Antibody substitutions at the surface of a phage protein

The target is a phage protein, or possibly one domain of it: MIDVTTVSQNDPFEFQVTVKEKDSESQHRVTMGSDDYHKLGGNDTSPEECIEAAFRFLLDREPKESILGKFDVSVISRYFPEFRDKFPDYLKA

The starting design is an antibody Fv: VH: QVQLVQSGAEVKKPGASVKVSCKASGYTSGFSEINWVRQATGQGLEWMGWIALLRPVTGYAQKFQGRVTMTRNTSISTAYMELSSLRSEDTAVYYCARDNENSVSRTIDYWGQGTTVTVSS VL: QSVLTQPPSVSAAPGQKVTISCSGSSSITGGYYVSWYQQLPGTAPKLLIYDNDERASGIPDRFSGSKSGTSATLGITGLQTGDEADYYCGTEDLGNGGKAVFGGGTKLTVL

Structure prediction before any mutation:
């Protein structure tokens, strides 16, 4: 379960993300600039939905313990070059 | 505590290659990135590129594309930077440095002691 | 060449205050976060400030940072002769794959 709470709606957006599993959870502080939000689907998707989708992308590829505790969403593409191509698949409601 | 210890000074002739090592000790996380930055005498800091320690991912500054190769040996927590086709303007101190895990962007917080590379005929 | 502009030098007397500016374009400082580094003579750089205004561990509160638009400022109060060093700003160039960018450096002289 991925729980996204908005900490700031300024530019950049800031979020607290909690990933809950059966016996453990992890916490992450994440930022997203307005330009990145627009590129990730901002017209049709809330900022929180974009972050949740980004975490679903990450959790398909690595365990929650390997996800950085604090990062900007632009970091994802540095580690996973396919992020922008695959991200629309994760936006499904 | 995190420490970055670099290999010793090198003297090279033009056209040769140099490979500098950077060993991380005290602590290594799965998200550690090593940056390489150089500084010629009396000059500013020049970013060369980065390598992730635990993933096969690199990024090089365009100025060094084709001449620089960054590698790592994860079993001994060591990163390497190799610069080929050396010229006199490559004479500089070469630093390895680690990204700050507490920052949301690329911020370098632990610097190695530096490795002097002198290129002379 | 550097895309972050710093004054080449600044000076002030012991006990005084100095500020060092760092300015760039929106594509550079639009990365939202500026860092500051101190390089004492003959040593490696040391992180002072990250994320615009956060002090690195062990940095005294007489060092401060701020950012407004595409411009950032390092403030140093209570100047000491040991503060004589080169100071660099840095940021992430989001318009160019997230590469690190440094200013040209500012030499602080304490007279």

Every structure and outcome here is computed, and none comes from a binding measurement. Numbering is sequential along each chain. Antibody residues are labelled heavy-chain or light-chain; all others belong to the target.

At the start, target Arg78 forms salt bridges with heavy-chain Glu33 and light-chain Glu92, rests against heavy-chain Trp50, and lies near the like charge of heavy-chain Arg106. Tyr79 hydrogen-bonds to heavy-chain Glu33 and touches heavy-chain Arg55. Heavy-chain Val104 lies against Lys70 and Phe71 and makes a backbone-to-backbone hydrogen bond with Asp72, while heavy-chain Phe31 meets Leu68. Light-chain Asp51 pairs with Lys70, and light-chain Tyr32 and Tyr33 cover Pro12.

1. What do heavy-chain R55N and light-chain Y33F do? Prediction: Computed binding goes down. The substitutions shorten the side chain touching Tyr79 and remove a hydroxyl from the ring against Pro12. The mutant cannot be placed reliably on the target, so neither can be singled out.

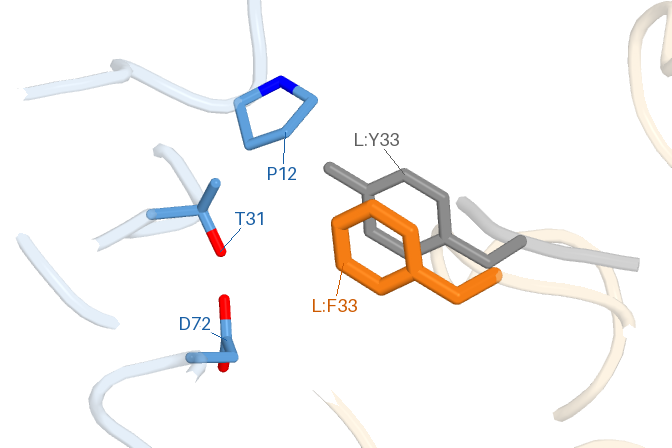
Light-chain Y33F near Pro12, Thr31 and Asp72, with the old side chain gray, the new one orange and target residues blue. Each close-up shows one of several predicted models, with close polar atoms joined by dashes; the description keeps to bonds found in a majority of the models.

2. How do heavy-chain E33Y, A52M and V104I fare? Prediction: The mutant is inferior by the score. Its pose is uncertain. Removing the acid that pairs with Arg78 is a plausible cost, though added bulk near Tyr79 or Phe71 could also matter.

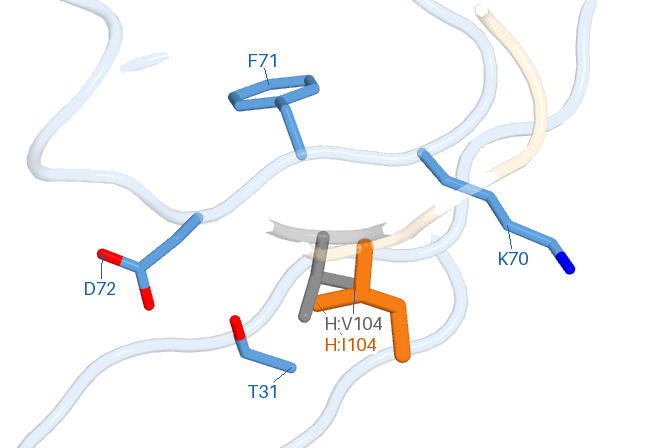
Heavy-chain V104I with target Thr31, Lys70, Phe71 and Asp72.

3. What follows from heavy-chain V104D and light-chain Y32R? Prediction: This mutant is predicted to bind more weakly. Charges replace the valine against Lys70 and Phe71 and the ring against Asp11, Pro12 and Gly33. Lost packing may be responsible, but no dependable pose confirms it.

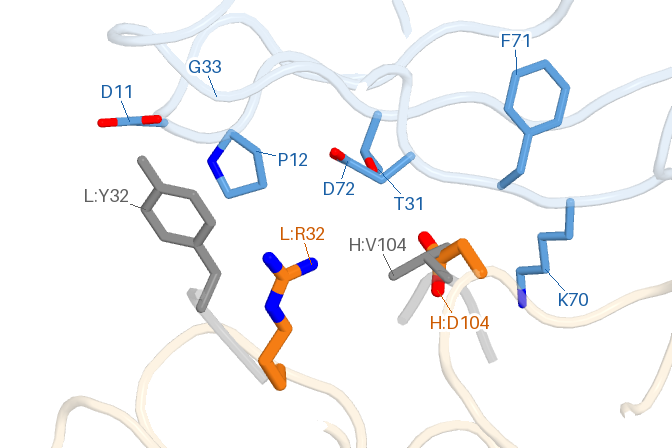
Heavy-chain V104D and light-chain Y32R with target Asp11, Pro12, Lys70 and Phe71.

4. What about heavy-chain V57E and V104T with light-chain Y33N? Prediction: Computed binding drops. All three increase polarity, near Tyr79, Phe71 and Pro12 respectively. These surfaces may prefer less polar partners, although the new contacts are unresolved.

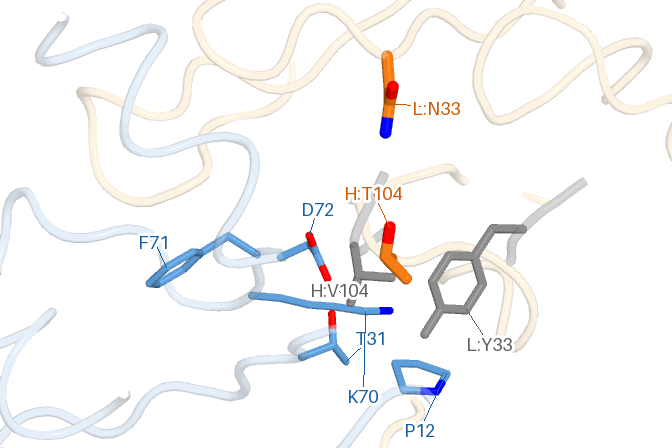
Heavy-chain V104T and light-chain Y33N with target Pro12, Lys70 and Phe71.

5. Do heavy-chain E101L and R106D help or hurt? Prediction: By the score, the mutant is inferior. One substitution removes an acid that grazes Lys70, and the other puts a negative charge near Arg78. The latter looks favorable on charge alone, and without a trustworthy pose the result is unexplained.

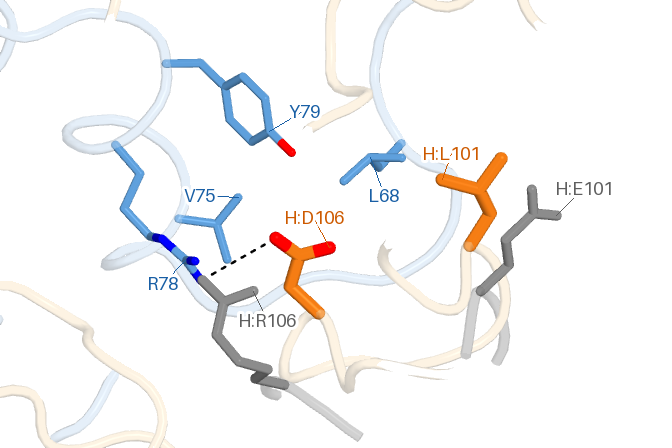
Heavy-chain R106D and E101L with target Leu68, Val75, Arg78 and Tyr79.

6. What happens with heavy-chain F31V and E33N? Prediction: The pair is predicted to bind more weakly, leaving the starting design as the running best. No clear pose emerges. Valine offers Leu68 less surface, and neutral asparagine cannot form the Arg78 salt bridge, a possible cost shared with mutant 2.

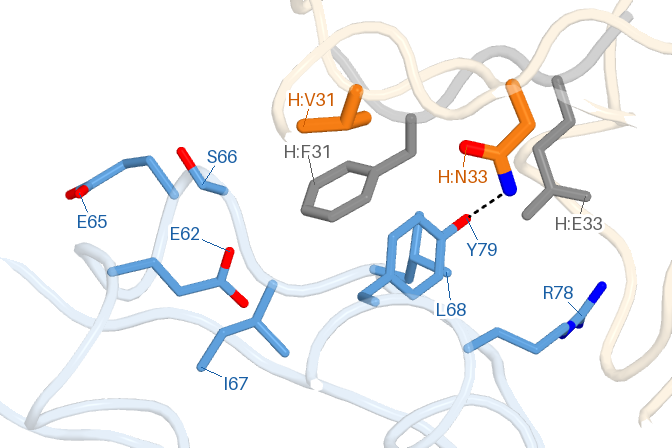
Heavy-chain F31V and E33N with target Leu68, Arg78 and Tyr79.

7. How do heavy-chain V104Y and light-chain I28N fare? Prediction: Computed binding goes up, and both enter the running best. Tyrosine keeps valine's contacts with Lys70, Phe71 and the Asp72 backbone while also reaching the strand residues Arg29 and Thr31. Light-chain position 28 has no consistent contact before or after, so the broader packing is the likelier cause, though it is not tested alone.

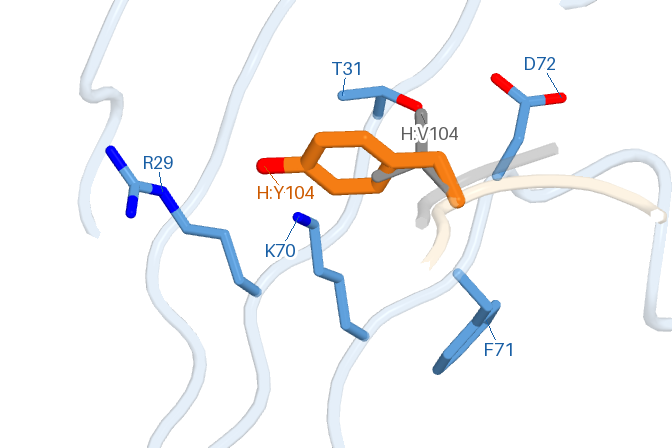
Heavy-chain V104Y with target Arg29, Thr31, Lys70, Phe71 and Asp72.

8. What do heavy-chain Y104P and light-chain Y32N do? Prediction: The mutant is predicted to bind far more weakly than the running best. Its placement is unreliable, but it gives up one ring on the target's strands and another that covers Pro12 and hydrogen-bonds to Asp11. Proline also lacks a backbone NH, which might disrupt pairing with Asp72.

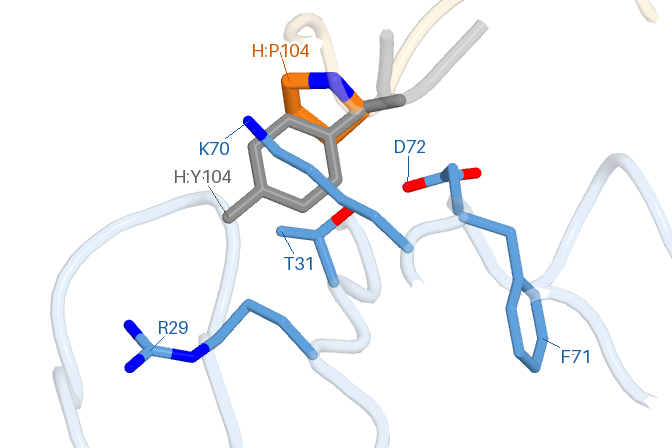
Heavy-chain Y104P with target Arg29, Thr31, Lys70, Phe71 and Asp72.

9. What comes of heavy-chain G30S and V57F? Prediction: Superior by the score, this mutant becomes the running best. Valine only brushes Arg78 and Tyr79, whereas phenylalanine settles against Tyr79 and Phe80, possibly adding useful aromatic packing. The serine finds no steady partner. Heavy-chain Arg55 trades the Glu62 salt bridge and Phe80 contact it has in mutant 7 for a hydrogen bond to the Ser66 backbone.

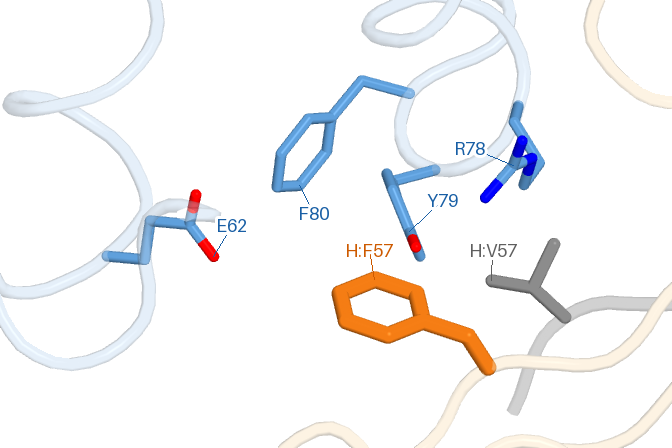
Heavy-chain V57F with target Glu62, Arg78, Tyr79 and Phe80.

10. What about heavy-chain S105V, R106P and I108L? Prediction: The mutant is predicted to bind more tightly, and all three carry forward. Proline keeps contact with Arg78 without arginine's like charge; given mutant 5, neutral packing may suit this spot better than charge reversal. The valine skims Asp72, Ser74 and Val75, and the leucine makes no lasting contact. Heavy-chain Arg55 regains its Glu62 salt bridge, while light-chain Glu92 loses its bridge to Arg78.

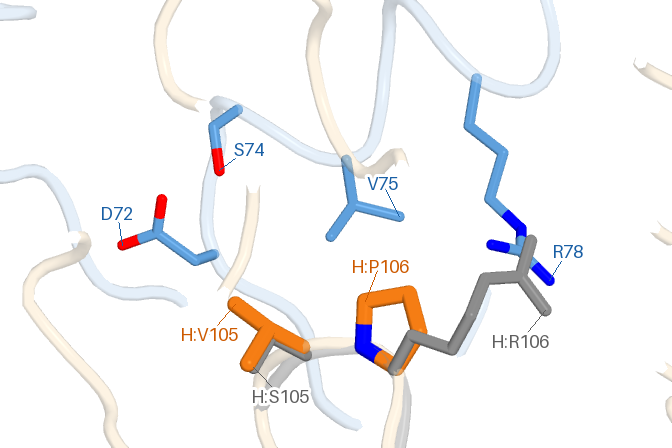
Heavy-chain R106P and S105V with target Asp72, Ser74, Val75 and Arg78.

11. What follows from heavy-chain Y104G and light-chain Y32N? Prediction: Computed binding goes down sharply. Glycine leaves no side chain to cover the strands, and asparagine offers Pro12 little surface. There is no convincing pose, but as in mutant 8, the result suggests that one or both tyrosines matter greatly.

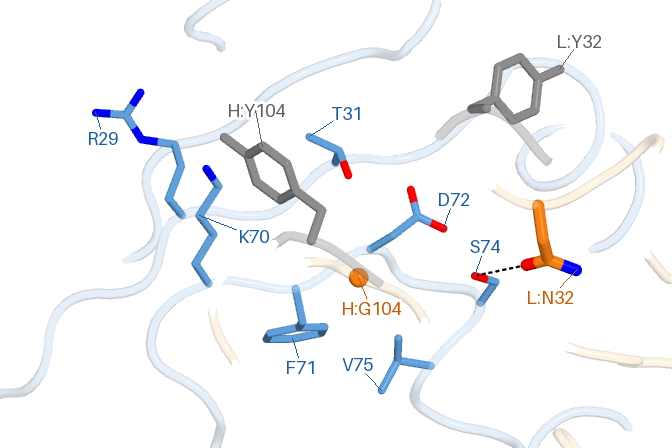
Heavy-chain Y104G and light-chain Y32N with target Arg29, Thr31, Lys70 and Phe71.

12. How do heavy-chain R55Q and light-chain Y32E fare? Prediction: This mutant is far inferior by the score. Glutamine loses the Glu62 salt bridge and the Ser66 hydrogen bond. Glutamate abandons tyrosine's packing against Asp11, Pro12 and Gly33 and its bond to the Ser34 backbone. Positive, neutral and negative replacements for that tyrosine all appear in inferior mutants, hinting that the ring itself counts.

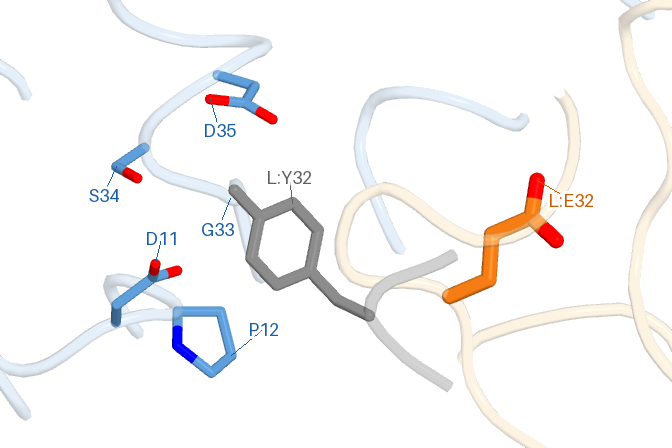
Light-chain Y32E with target Asp11, Pro12, Gly33 and Ser34.

13. What happens with heavy-chain N35Q, R55L and F57W? Prediction: Computed binding goes down. Leucine loses arginine's bonds to Glu62 and Ser66, and tryptophan, despite its size, keeps Tyr79 but not Phe80. Either loss could contribute. The glutamine, like the asparagine before it, only grazes Arg78.

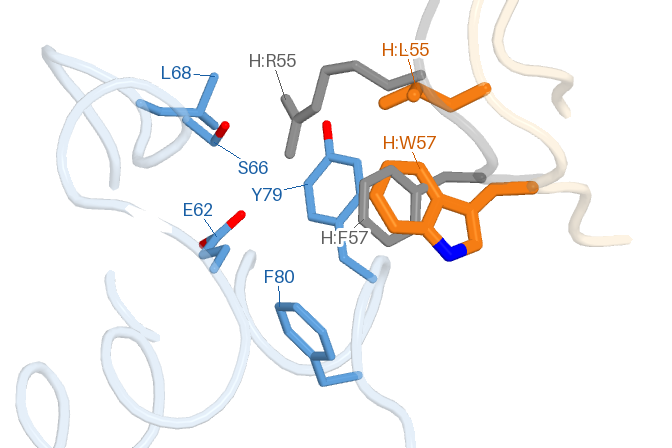
Heavy-chain F57W and R55L with target Glu62, Ser66, Tyr79 and Phe80.

14. What do heavy-chain F31S and F57L do? Prediction: Computed binding is about the same, and the running best stands. Serine gives up packing against Ser66, Ile67 and Leu68, leucine retains Tyr79 without Phe80, and heavy-chain Arg55 loses its Ser66 bond. Both rings therefore seem dispensable in this pose, which their contacts alone would not suggest.

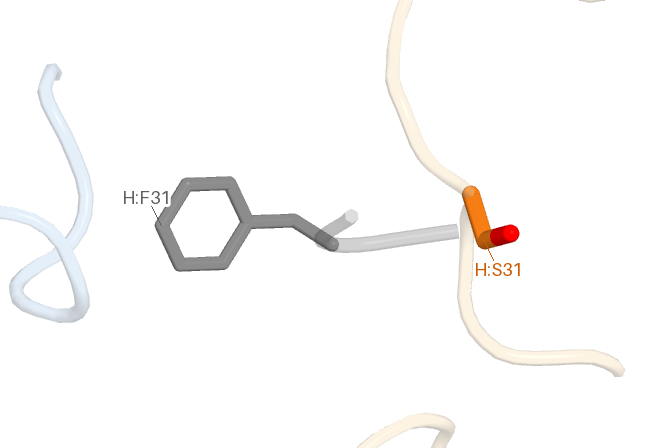
Heavy-chain F31S, with the old binder laid onto the new pose and no target residue close enough to draw.

15. What comes of heavy-chain F57V and D99R? Prediction: The mutant is predicted to bind more tightly and becomes the running best. The pose shifts, and valine meets Pro81 instead of Tyr79 and Phe80. Arginine forfeits aspartate's salt bridge to Arg78 and only brushes Leu68, Lys70, Phe71 and Tyr79. Heavy-chain Ser30 now hydrogen-bonds to Glu62, heavy-chain Phe31 exchanges Ser66 for Val75 and a backbone bond to Tyr79, and heavy-chain Arg55 releases Glu62 and Ser66. The gain may come from this overall reseating.

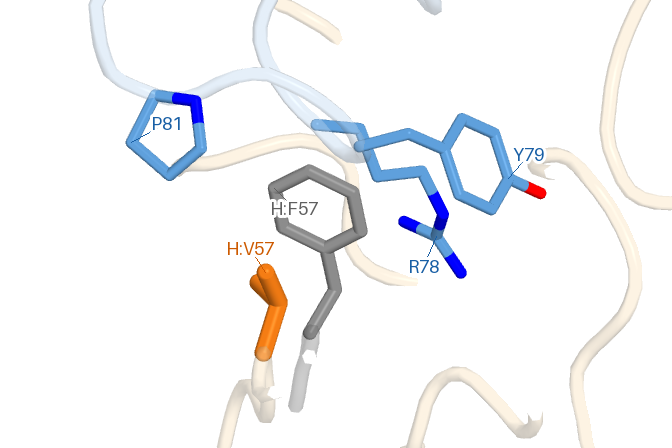
Heavy-chain F57V with target Arg78, Tyr79 and Pro81, the old binder laid onto the new pose.

16. What about heavy-chain R99D and Y104V? Prediction: Computed binding goes down steeply. Aspartate restores the Arg78 salt bridge, and valine keeps the Asp72 backbone bond but no longer reaches Arg29 or Thr31. Heavy-chain Glu101 leaves Leu68, while light-chain Tyr33 gains Pro12. Together with mutant 7, this suggests that tyrosine's reach matters, though the charge reversal may share responsibility.

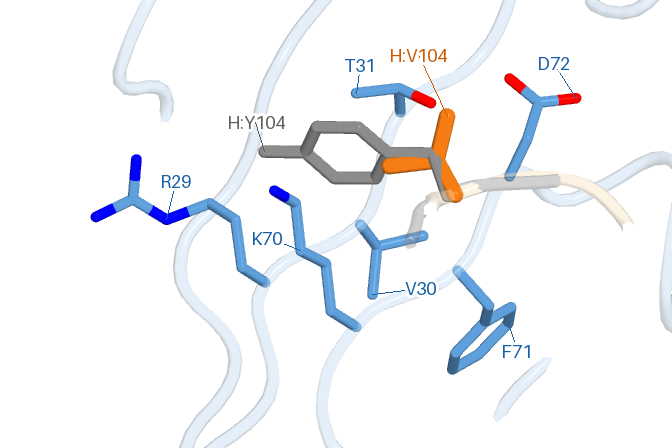
Heavy-chain Y104V with target Arg29, Thr31, Lys70, Phe71 and Asp72.

17. Do heavy-chain R55L and light-chain G97E help or hurt? Prediction: The mutant is inferior by the score. Leucine touches Glu62, Ser66 and Tyr79 but lacks arginine's Phe80 contact and its bond to the Tyr79 backbone. The glutamate finds no steady partner, although glycine grazes Arg78. Heavy-chain Ser30 loses Glu62 and heavy-chain Phe31 loses Leu68 and Val75. These losses apparently outweigh a new bond from heavy-chain Arg99 to the Lys70 backbone.

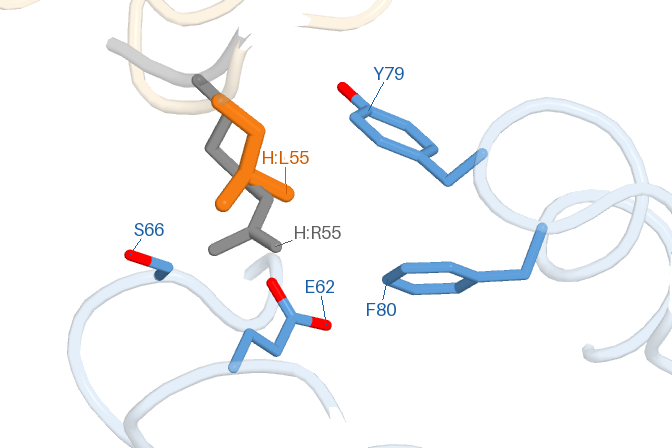
Heavy-chain R55L with target Glu62, Ser66, Tyr79 and Phe80, the old binder laid onto the new pose.

The best design overall is mutant 15, which is predicted to bind far more tightly than the start and has a confidently modelled interface. It carries heavy-chain G30S, D99R, V104Y, S105V, R106P and I108L, plus light-chain I28N; heavy-chain position 57 is back to valine.

Its sequence is: VH: QVQLVQSGAEVKKPGASVKVSCKASGYTSSFSEINWVRQATGQGLEWMGWIALLRPVTGYAQKFQGRVTMTRNTSISTAYMELSSLRSEDTAVYYCARRNENSYVPTLDYWGQGTTVTVSS VL: QSVLTQPPSVSAAPGQKVTISCSGSSSNTGGYYVSWYQQLPGTAPKLLIYDNDERASGIPDRFSGSKSGTSATLGITGLQTGDEADYYCGTEDLGNGGKAVFGGGTKLTVL

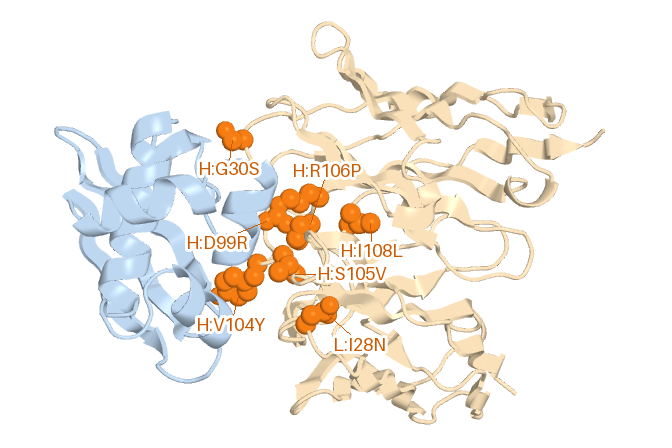
The whole final complex, target pale blue and binder pale orange, with side chains that differ from the start as orange spheres.

For this target, the predictions favor aromatic cover on two patches. Heavy-chain Tyr104 spans Arg29, Thr31, Lys70 and Phe71 while its backbone pairs with Asp72, and light-chain Tyr32 covers Asp11, Pro12 and Gly33. Alongside them, light-chain Tyr33 hydrogen-bonds to Thr31 and light-chain Asp51 pairs with Lys70.

Around the helical Arg78 and Tyr79, they favor an acid at heavy-chain position 33, the ring of heavy-chain Trp50 (never varied), neutral proline at heavy-chain position 106 and a long hydrogen-bond donor such as heavy-chain Arg55. Heavy-chain Arg99 and Val57 are favored as a pair, in a pose where heavy-chain Ser30 reaches Glu62.

The predictions argue against replacing heavy-chain Tyr104 or light-chain Tyr32 with nonaromatic residues, neutralizing heavy-chain Glu33, shortening heavy-chain Arg55, or assuming that another acid near Arg78 will help. Because every mutant combines substitutions, each of these preferences remains an inference.